# Side-chain swaps in a minibinder against an Actinomycetes DUF2695 protein

Target, a DUF2695 domain-containing protein from Actinomycetes (possibly a single domain of it): MSRTRGADEVEHYLAAVVEREPQEAECLVCFVDRMVAEFGCDSSLLWAVRFRDLRSPTATALEKRFLAKAVPCDCLVLHKAYQPVREVMTRDVHTDELERPKRMPPCAGVRRTNTRPCAHWERGNMSNYPD

Starting minibinder, 86 residues: PSKEEQAQALKKEVLDYNIELFKQIANYYADGDFKSVDKKMKEFEQNIKDALAIYKKKFSQDAQNTLKVELLIQKQILKRVLKKLS

Backbone model:
Amino acid sequence: MSRTRGADEVEHYLAAVVEREPQEAECLVCFVDRMVAEFGCDSSLLWAVRFRDLRSPTATALEKRFLAKAVPCDCLVLHKAYQPVREVMTRDVHTDELERPKRMPPCAGVRRTNTRPCAHWERGNMSNYPD
Amino acid sequence: PSKEEQAQALKKEVLDYNIELFKQIANYYADGDFKSVDKKMKEFEQNIKDALAIYKKKFSQDAQNTLKVELLIQKQILKRVLKKLS
């Protein structure tokens, strides 16, 4: 009865095919976005560091750069350090204001070892997230 | 076997064991047996501590970071499963 329900749910999550490494040309920010969507934010730079270790291992100052900007977690990479470019934003039908899309378009691609975002992302407005 | 091969083998063993432990935890949680959940969660925490201690003593920093990432992935999977079951 419910005795196997928990194990079945674990198997369900394990059987799901989720690429847990950066794709060939996937940028840092798209990778973090994809992983946070699947696994959530653990209040740390877990996914940003995994990207660095796999794609750009010489970028040893990555954590320090984000922490110096008061970006201690992957959520703030997505919302504070960076933001979607205007071209991928959606409009709120009530206010006619631009808002983040529910789902970003596929990564536009970057050189393999680059830690900069692809063309879908720009630097965020740091004044909206004071230190 | 090389140090790298030893690290990969132990990582697989630790992560595989944790999956079986997650299935037990999730089943106890679904059954409302929270005393058993607490016991197994403590076992999981001790297994993490033991594995990281071995890695710190025997293996490279890169191997340690890789294990830490995989363990955090496992913790998140367990959290999502328990949330789904609650």

The site was largely helical. Binder helix 1 lay along the target's N-terminal stretch, from Arg3 to Leu14. Binder helix 3 shared that stretch and extended across target Arg20, Glu38, Phe39, Leu46, Trp47 and Arg50.

All structures and outcomes here came from computation, with nothing measured. Each variant was built on, and compared with, the best design so far, called the working design.

## Lys23Leu

Lys23Leu, in binder helix 1, was predicted to impair binding. The lysine had rested against target Ala7, Val10 and Glu11, forming a salt bridge with the glutamate. With leucine, the binder could not be placed reliably, possibly because Glu11 had lost a polar partner. Lys23 stayed.

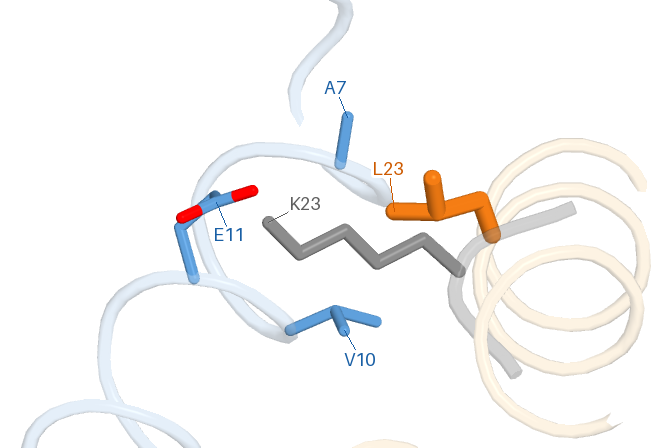
Lys23Leu beside target Ala7, Val10 and Glu11, with the old side chain in gray, the new one in orange and target residues in blue. The close-ups each come from a single predicted structure, whose polar contacts are dashed; the text follows the consensus of the predictions, so the two can differ.

## Pro1Met

Pro1Met left predicted binding about the same. Neither residue made steady contact with the target from the binder's N-terminal loop. Elsewhere, binder Asn27 lost its packing against target Thr4, at no evident cost. The swap was not kept.

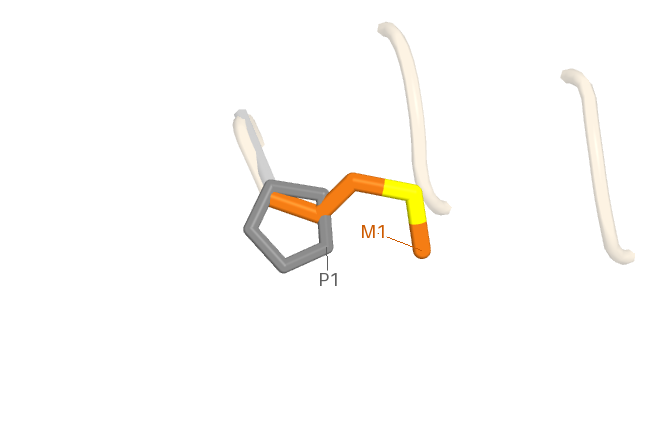
Pro1Met, with the old binder laid onto the new pose and no target residue near enough to draw.

## Ala26Arg

The Ala26Arg variant was less likely to bind, by the model. The helix 1 alanine had sat against target Gly6, where the lack of a side chain lets helices approach closely. Arginine gave no dependable pose, suggesting that it was too large for the space. Alanine was retained.

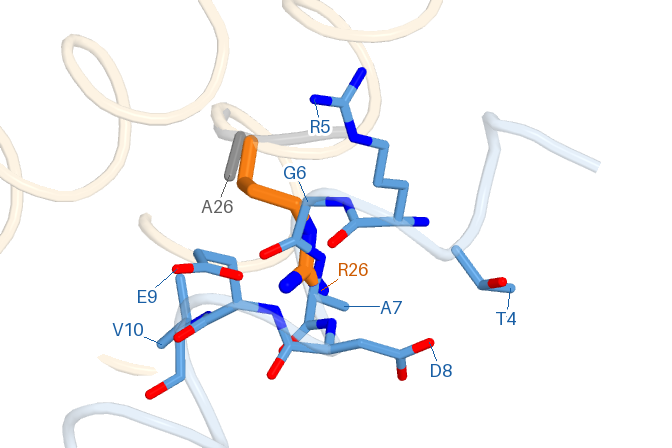
Ala26Arg laid onto the earlier design's pose, with target residues Thr4 through Val10.

## Asp62Ile

Asp62Ile, in binder helix 3, was predicted to improve binding. The aspartate had made no steady target contact. Isoleucine just grazed target Asp53, and binder Asn65 gained a hydrogen bond to that same residue. With so little new packing, the benefit may have come from removing a negative charge near a target carboxylate. This variant became the working design.

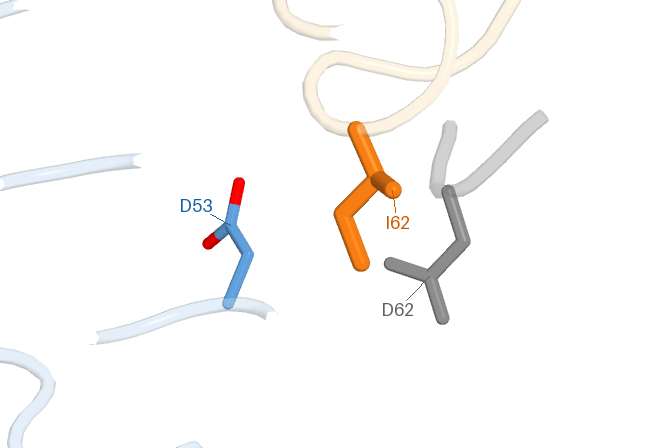
Asp62Ile shown with target Asp53.

## Val69Lys

Val69Lys made the binder far less likely to bind, by the model. In the working design, this helix 3 valine nestled against target Leu46, Trp47 and Arg50. No reliable complex emerged with lysine, which would probably have put a positive charge in a greasy patch beside an arginine. The swap was dropped.

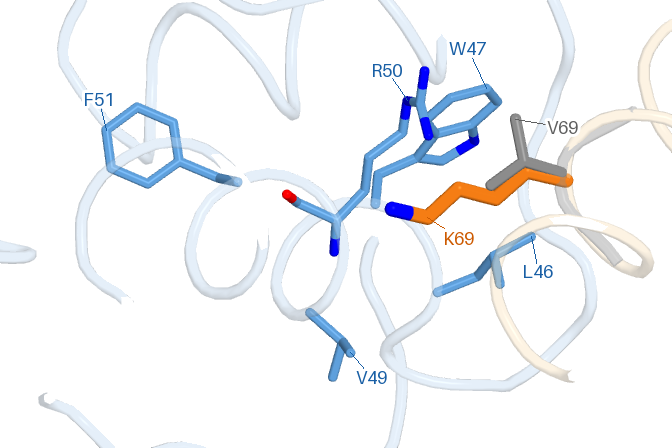
Val69Lys laid onto the earlier design's pose, among target Leu46, Trp47, Val49, Arg50 and Phe51.

## Asn27Leu

Asn27Leu was predicted to impair binding severely. From helix 1, the asparagine had hydrogen-bonded to the backbone of target Arg3, Gly6 and Ala7 while touching Thr4 and Gly6. Leucine is similar in size, but its side chain cannot form hydrogen bonds, which may explain why the variant had no convincing pose. Asn27 stayed.

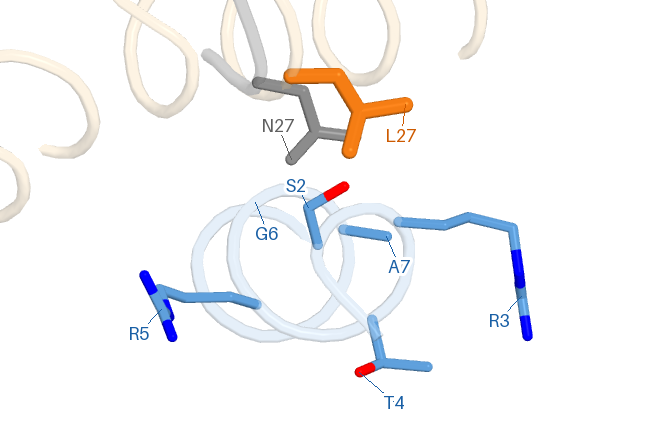
Asn27Leu alongside target residues Ser2 through Ala7.

## Arg80Lys

With Arg80Lys, the binder was more likely to bind, by the model. The helix 3 arginine had leaned on target Tyr13 and Glu38, with a salt bridge to Glu38 and a hydrogen bond to its backbone. Lysine kept just the Tyr13 packing and the salt bridge, so the contacts did not explain the gain. Lys80 joined Ile62 in the working design.

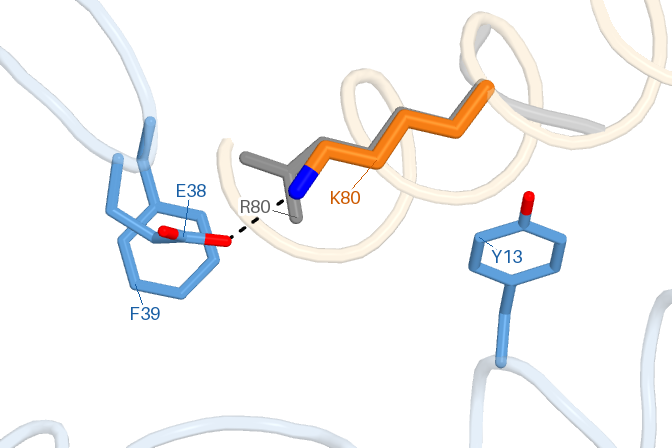
Arg80Lys with target Tyr13, Glu38 and Phe39.

## Ile73Asp

Ile73Asp was predicted to impair binding by a wide margin. The isoleucine, on helix 3, had fitted against target Arg20, Phe39 and Trp47, whereas the aspartate variant could not be positioned with confidence. Burying a short, charged side chain against aromatic rings probably cost more than any attraction to Arg20 could repay. Isoleucine was retained.

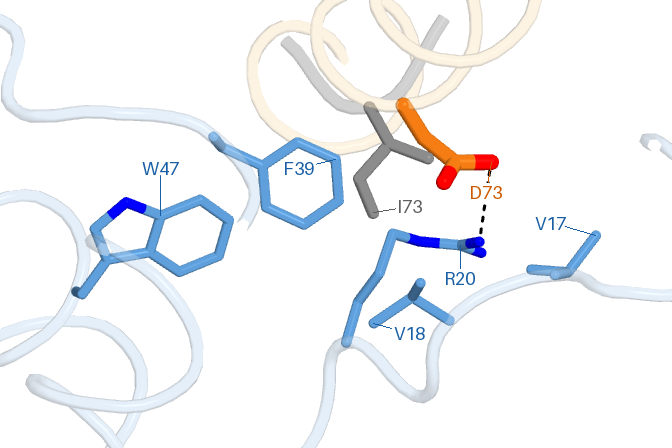
Ile73Asp among target Val17, Val18, Arg20, Phe39 and Trp47.

## Leu72Lys

The Leu72Lys variant was much less likely to bind, by the model. This helix 3 leucine had touched target Asp42, Leu46 and Trp47. Lysine kept Leu46 and formed a salt bridge with Asp42, and binder Glu70 gained one with target Arg50. However, binder positions 69 and 72 both lost contact with Trp47, and binder Lys68 with Leu46. The new charge pairs apparently could not replace that nonpolar packing, and the swap was set aside.

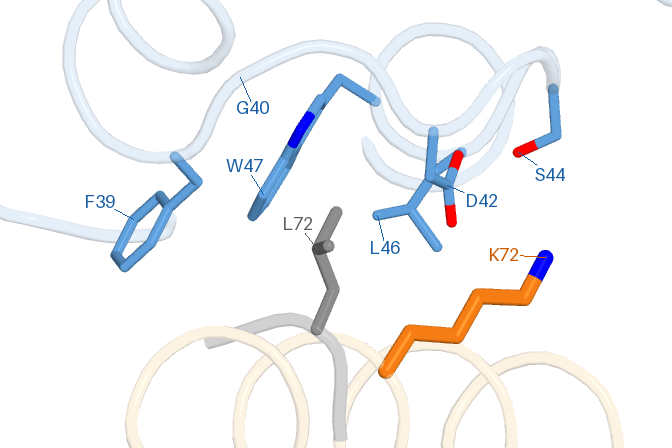
Leu72Lys with target Phe39, Gly40, Asp42, Ser44, Leu46 and Trp47.

## Gln76Lys

Gln76Lys, in helix 3, was predicted to impair binding. Both side chains lay against target Phe39, so the contacts offered no clear cause. A neutral amide may be easier than a charge to shield from water there. The working design kept glutamine.

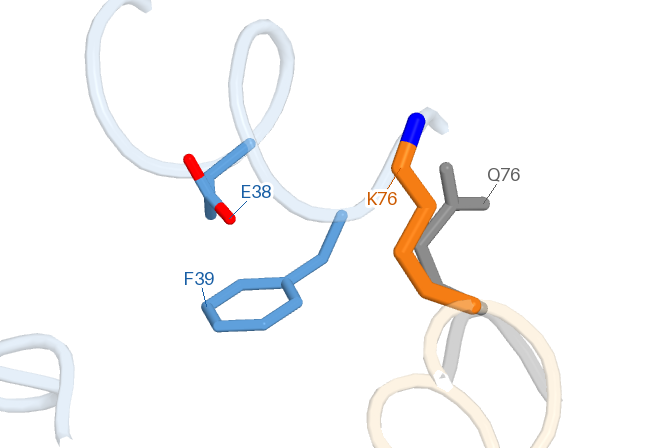
Gln76Lys next to target Glu38 and Phe39.

## Lys23Met

By the model, Lys23Met left the binder less likely to bind. Methionine preserved the packing against target Ala7, Val10 and Glu11 but gave up the salt bridge. Nearby, binder Asn27 gained a hydrogen bond to target Thr4 while losing its bond to the Arg3 backbone and its packing against Gly6. As with leucine, a nonpolar chain seemed a poor partner for Glu11, and lysine stayed.

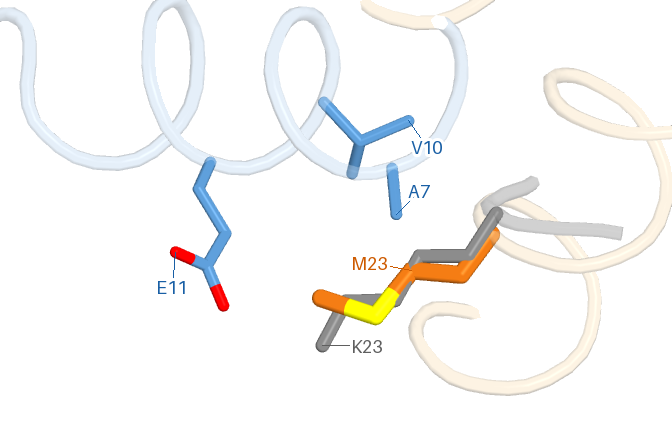
Lys23Met with target Ala7, Val10 and Glu11.

## Leu72Phe

Leu72Phe was predicted to improve binding. Phenylalanine held the leucine's contacts with target Asp42, Leu46 and Trp47 and also reached Phe39 and Gly40. Binder Thr66 gained a hydrogen bond to target Arg50, and binder Lys80 one to the target Glu38 backbone, although binder Lys68 came away from Leu46. The broader ring plausibly covered this largely nonpolar patch more fully. Phe72 was carried forward with Ile62 and Lys80.

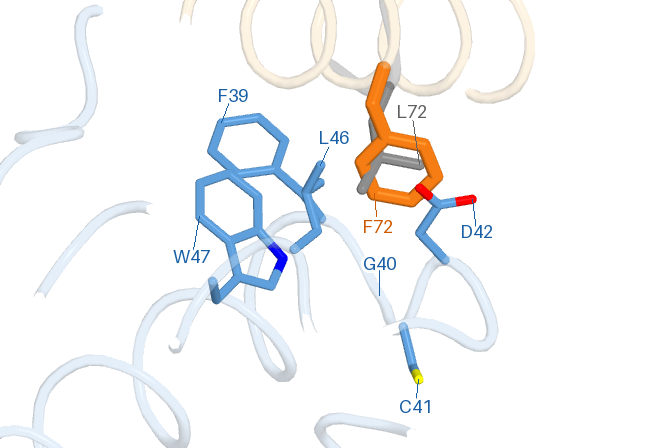
Leu72Phe among target Phe39, Gly40, Cys41, Asp42, Leu46 and Trp47.

## Thr66Tyr

The Thr66Tyr variant was about as likely to bind as the working design, by the model. Both helix 3 side chains hydrogen-bonded to target Arg50, and tyrosine also rested against it. The added packing brought no clear benefit, so threonine remained.

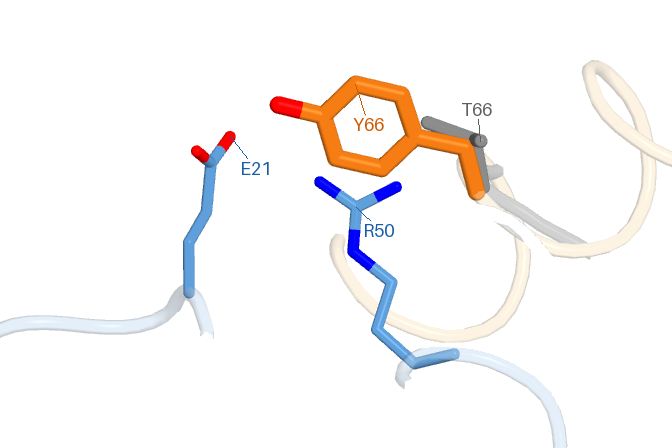
Thr66Tyr with target Glu21 and Arg50.

## Ile62Lys

Ile62Lys made little difference to predicted binding. Lysine lay against target Asp53, as isoleucine did by this stage. Binder Gln76 gained a hydrogen bond to the target Phe39 backbone, while binder Thr66 lost its bond to target Arg50. The tie between such unlike residues supported the idea that removing aspartate had been what mattered here. Ile62 was kept.

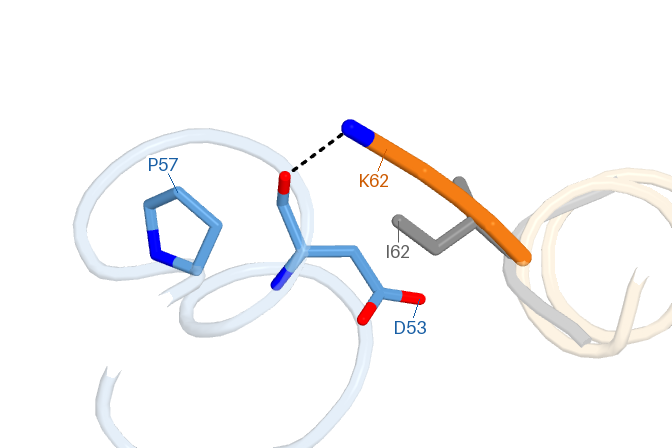
Ile62Lys with target Asp53 and Pro57.

## Lys23His

Lys23His was predicted to leave binding essentially unchanged. Histidine touched target Ala7 and Val10 and replaced the salt bridge to Glu11 with a hydrogen bond, and binder Ile77 picked up contact with target Leu14. Set beside leucine and methionine, this suggested that Glu11 needed a polar partner, though not necessarily a charged one. The working design kept lysine.

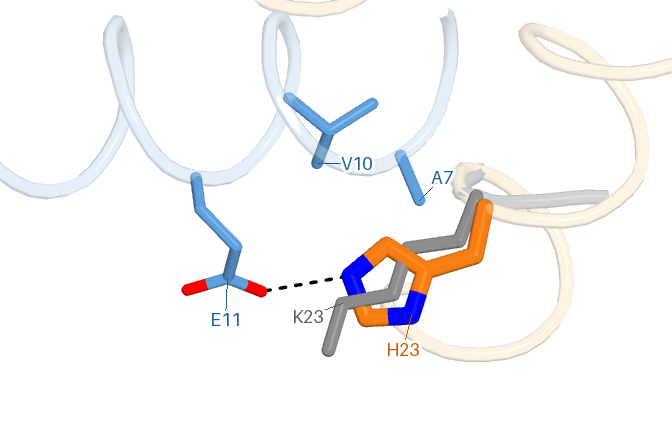
Lys23His beside target Ala7, Val10 and Glu11.

## Gln76Gly

Gln76Gly made the binder less likely to bind, by the model. Glycine only brushed target Phe39, where glutamine had packed, and binder Ile62 lost contact with target Asp53. Reduced cover of the ring and glycine's tendency to loosen a helix could both have contributed. The swap was dropped.

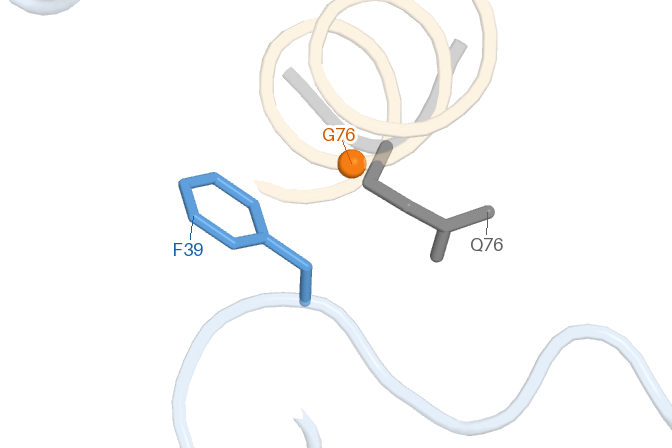
Gln76Gly next to target Phe39.

## Val69Tyr

Val69Tyr was predicted to impair binding. Tyrosine retained the contacts with target Leu46, Trp47 and Arg50 and added a hydrogen bond to Arg50. Farther off, binder Asn27 gained packing against target Arg3, and binder Asp31 a hydrogen bond to target Ser2. These additions did not account for the result, though the ring may have been too bulky for a spot that suited valine. Val69 stayed.

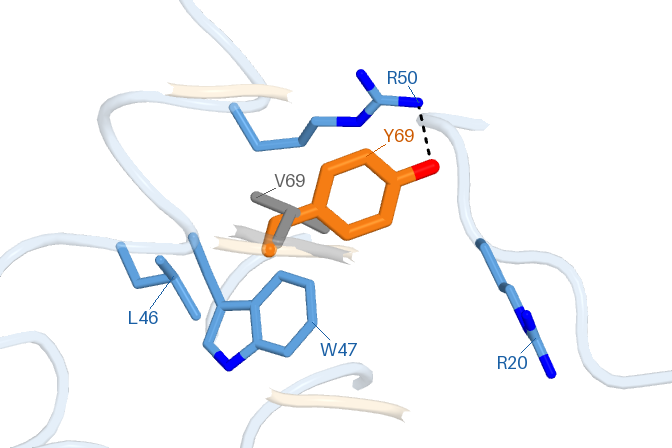
Val69Tyr among target Arg20, Leu46, Trp47 and Arg50.

## Lys84Arg

With Lys84Arg, predicted binding held roughly level. Near the end of helix 3, both side chains lay against target Glu9, and arginine added a salt bridge to it. Competition from water at the interface's edge may have blunted that pairing. The swap was not adopted.

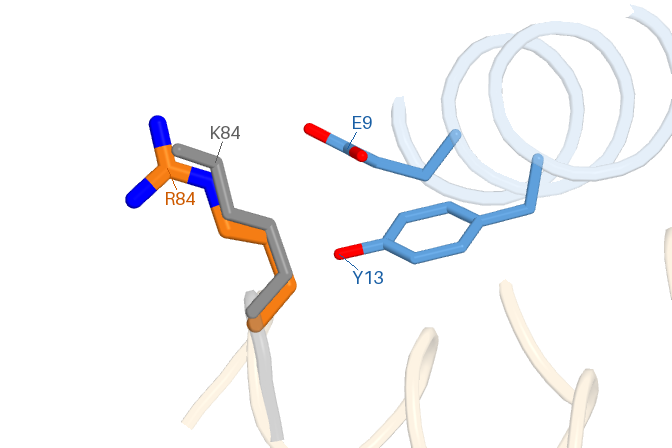
Lys84Arg with target Glu9 and Tyr13.

## Asp62Ile + Leu72Phe + Arg80Lys

The best design of the series carried Asp62Ile + Leu72Phe + Arg80Lys, all in helix 3. By the model, it was far more likely to bind than the starting design, and its interface was predicted with confidence.

Final sequence: PSKEEQAQALKKEVLDYNIELFKQIANYYADGDFKSVDKKMKEFEQNIKDALAIYKKKFSQIAQNTLKVELFIQKQILKKVLKKLS

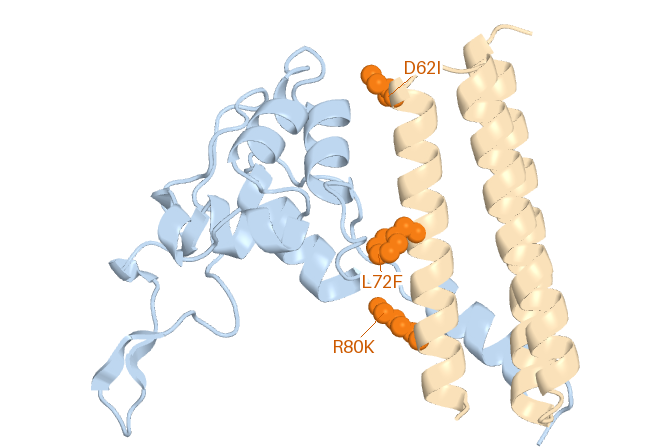
The whole final complex, with the target in pale blue, the binder in pale orange and the side chains of Asp62Ile + Leu72Phe + Arg80Lys as orange spheres.

## What this target wants from a binder

On binder helix 3, the predictions favored nonpolar side chains over target Phe39, Leu46 and Trp47: a compact valine at 69, phenylalanine at 72 and isoleucine at 73. Glutamine suited position 76 better than lysine or glycine, and lysine was preferred to arginine at 80, opposite target Glu38. Position 62, near target Asp53, accepted isoleucine or lysine.

On binder helix 1, they favored a polar partner for target Glu11 at 23, a small residue against target Gly6 at 26, and asparagine at 27 to bond with the target backbone. Binder Ile19, Phe22, Val81 and Leu85 also packed along the target's N-terminal helix but were never varied.

The predictions weighed most heavily against the charged residues tried at binder positions 69, 72 and 73 and against leucine at 27. They also disfavored bulk at 26 or 69, nonpolar chains at 23 and aspartate at 62. An added hydrogen bond or salt bridge was no guarantee of better predicted binding, least of all when nonpolar packing was lost alongside it.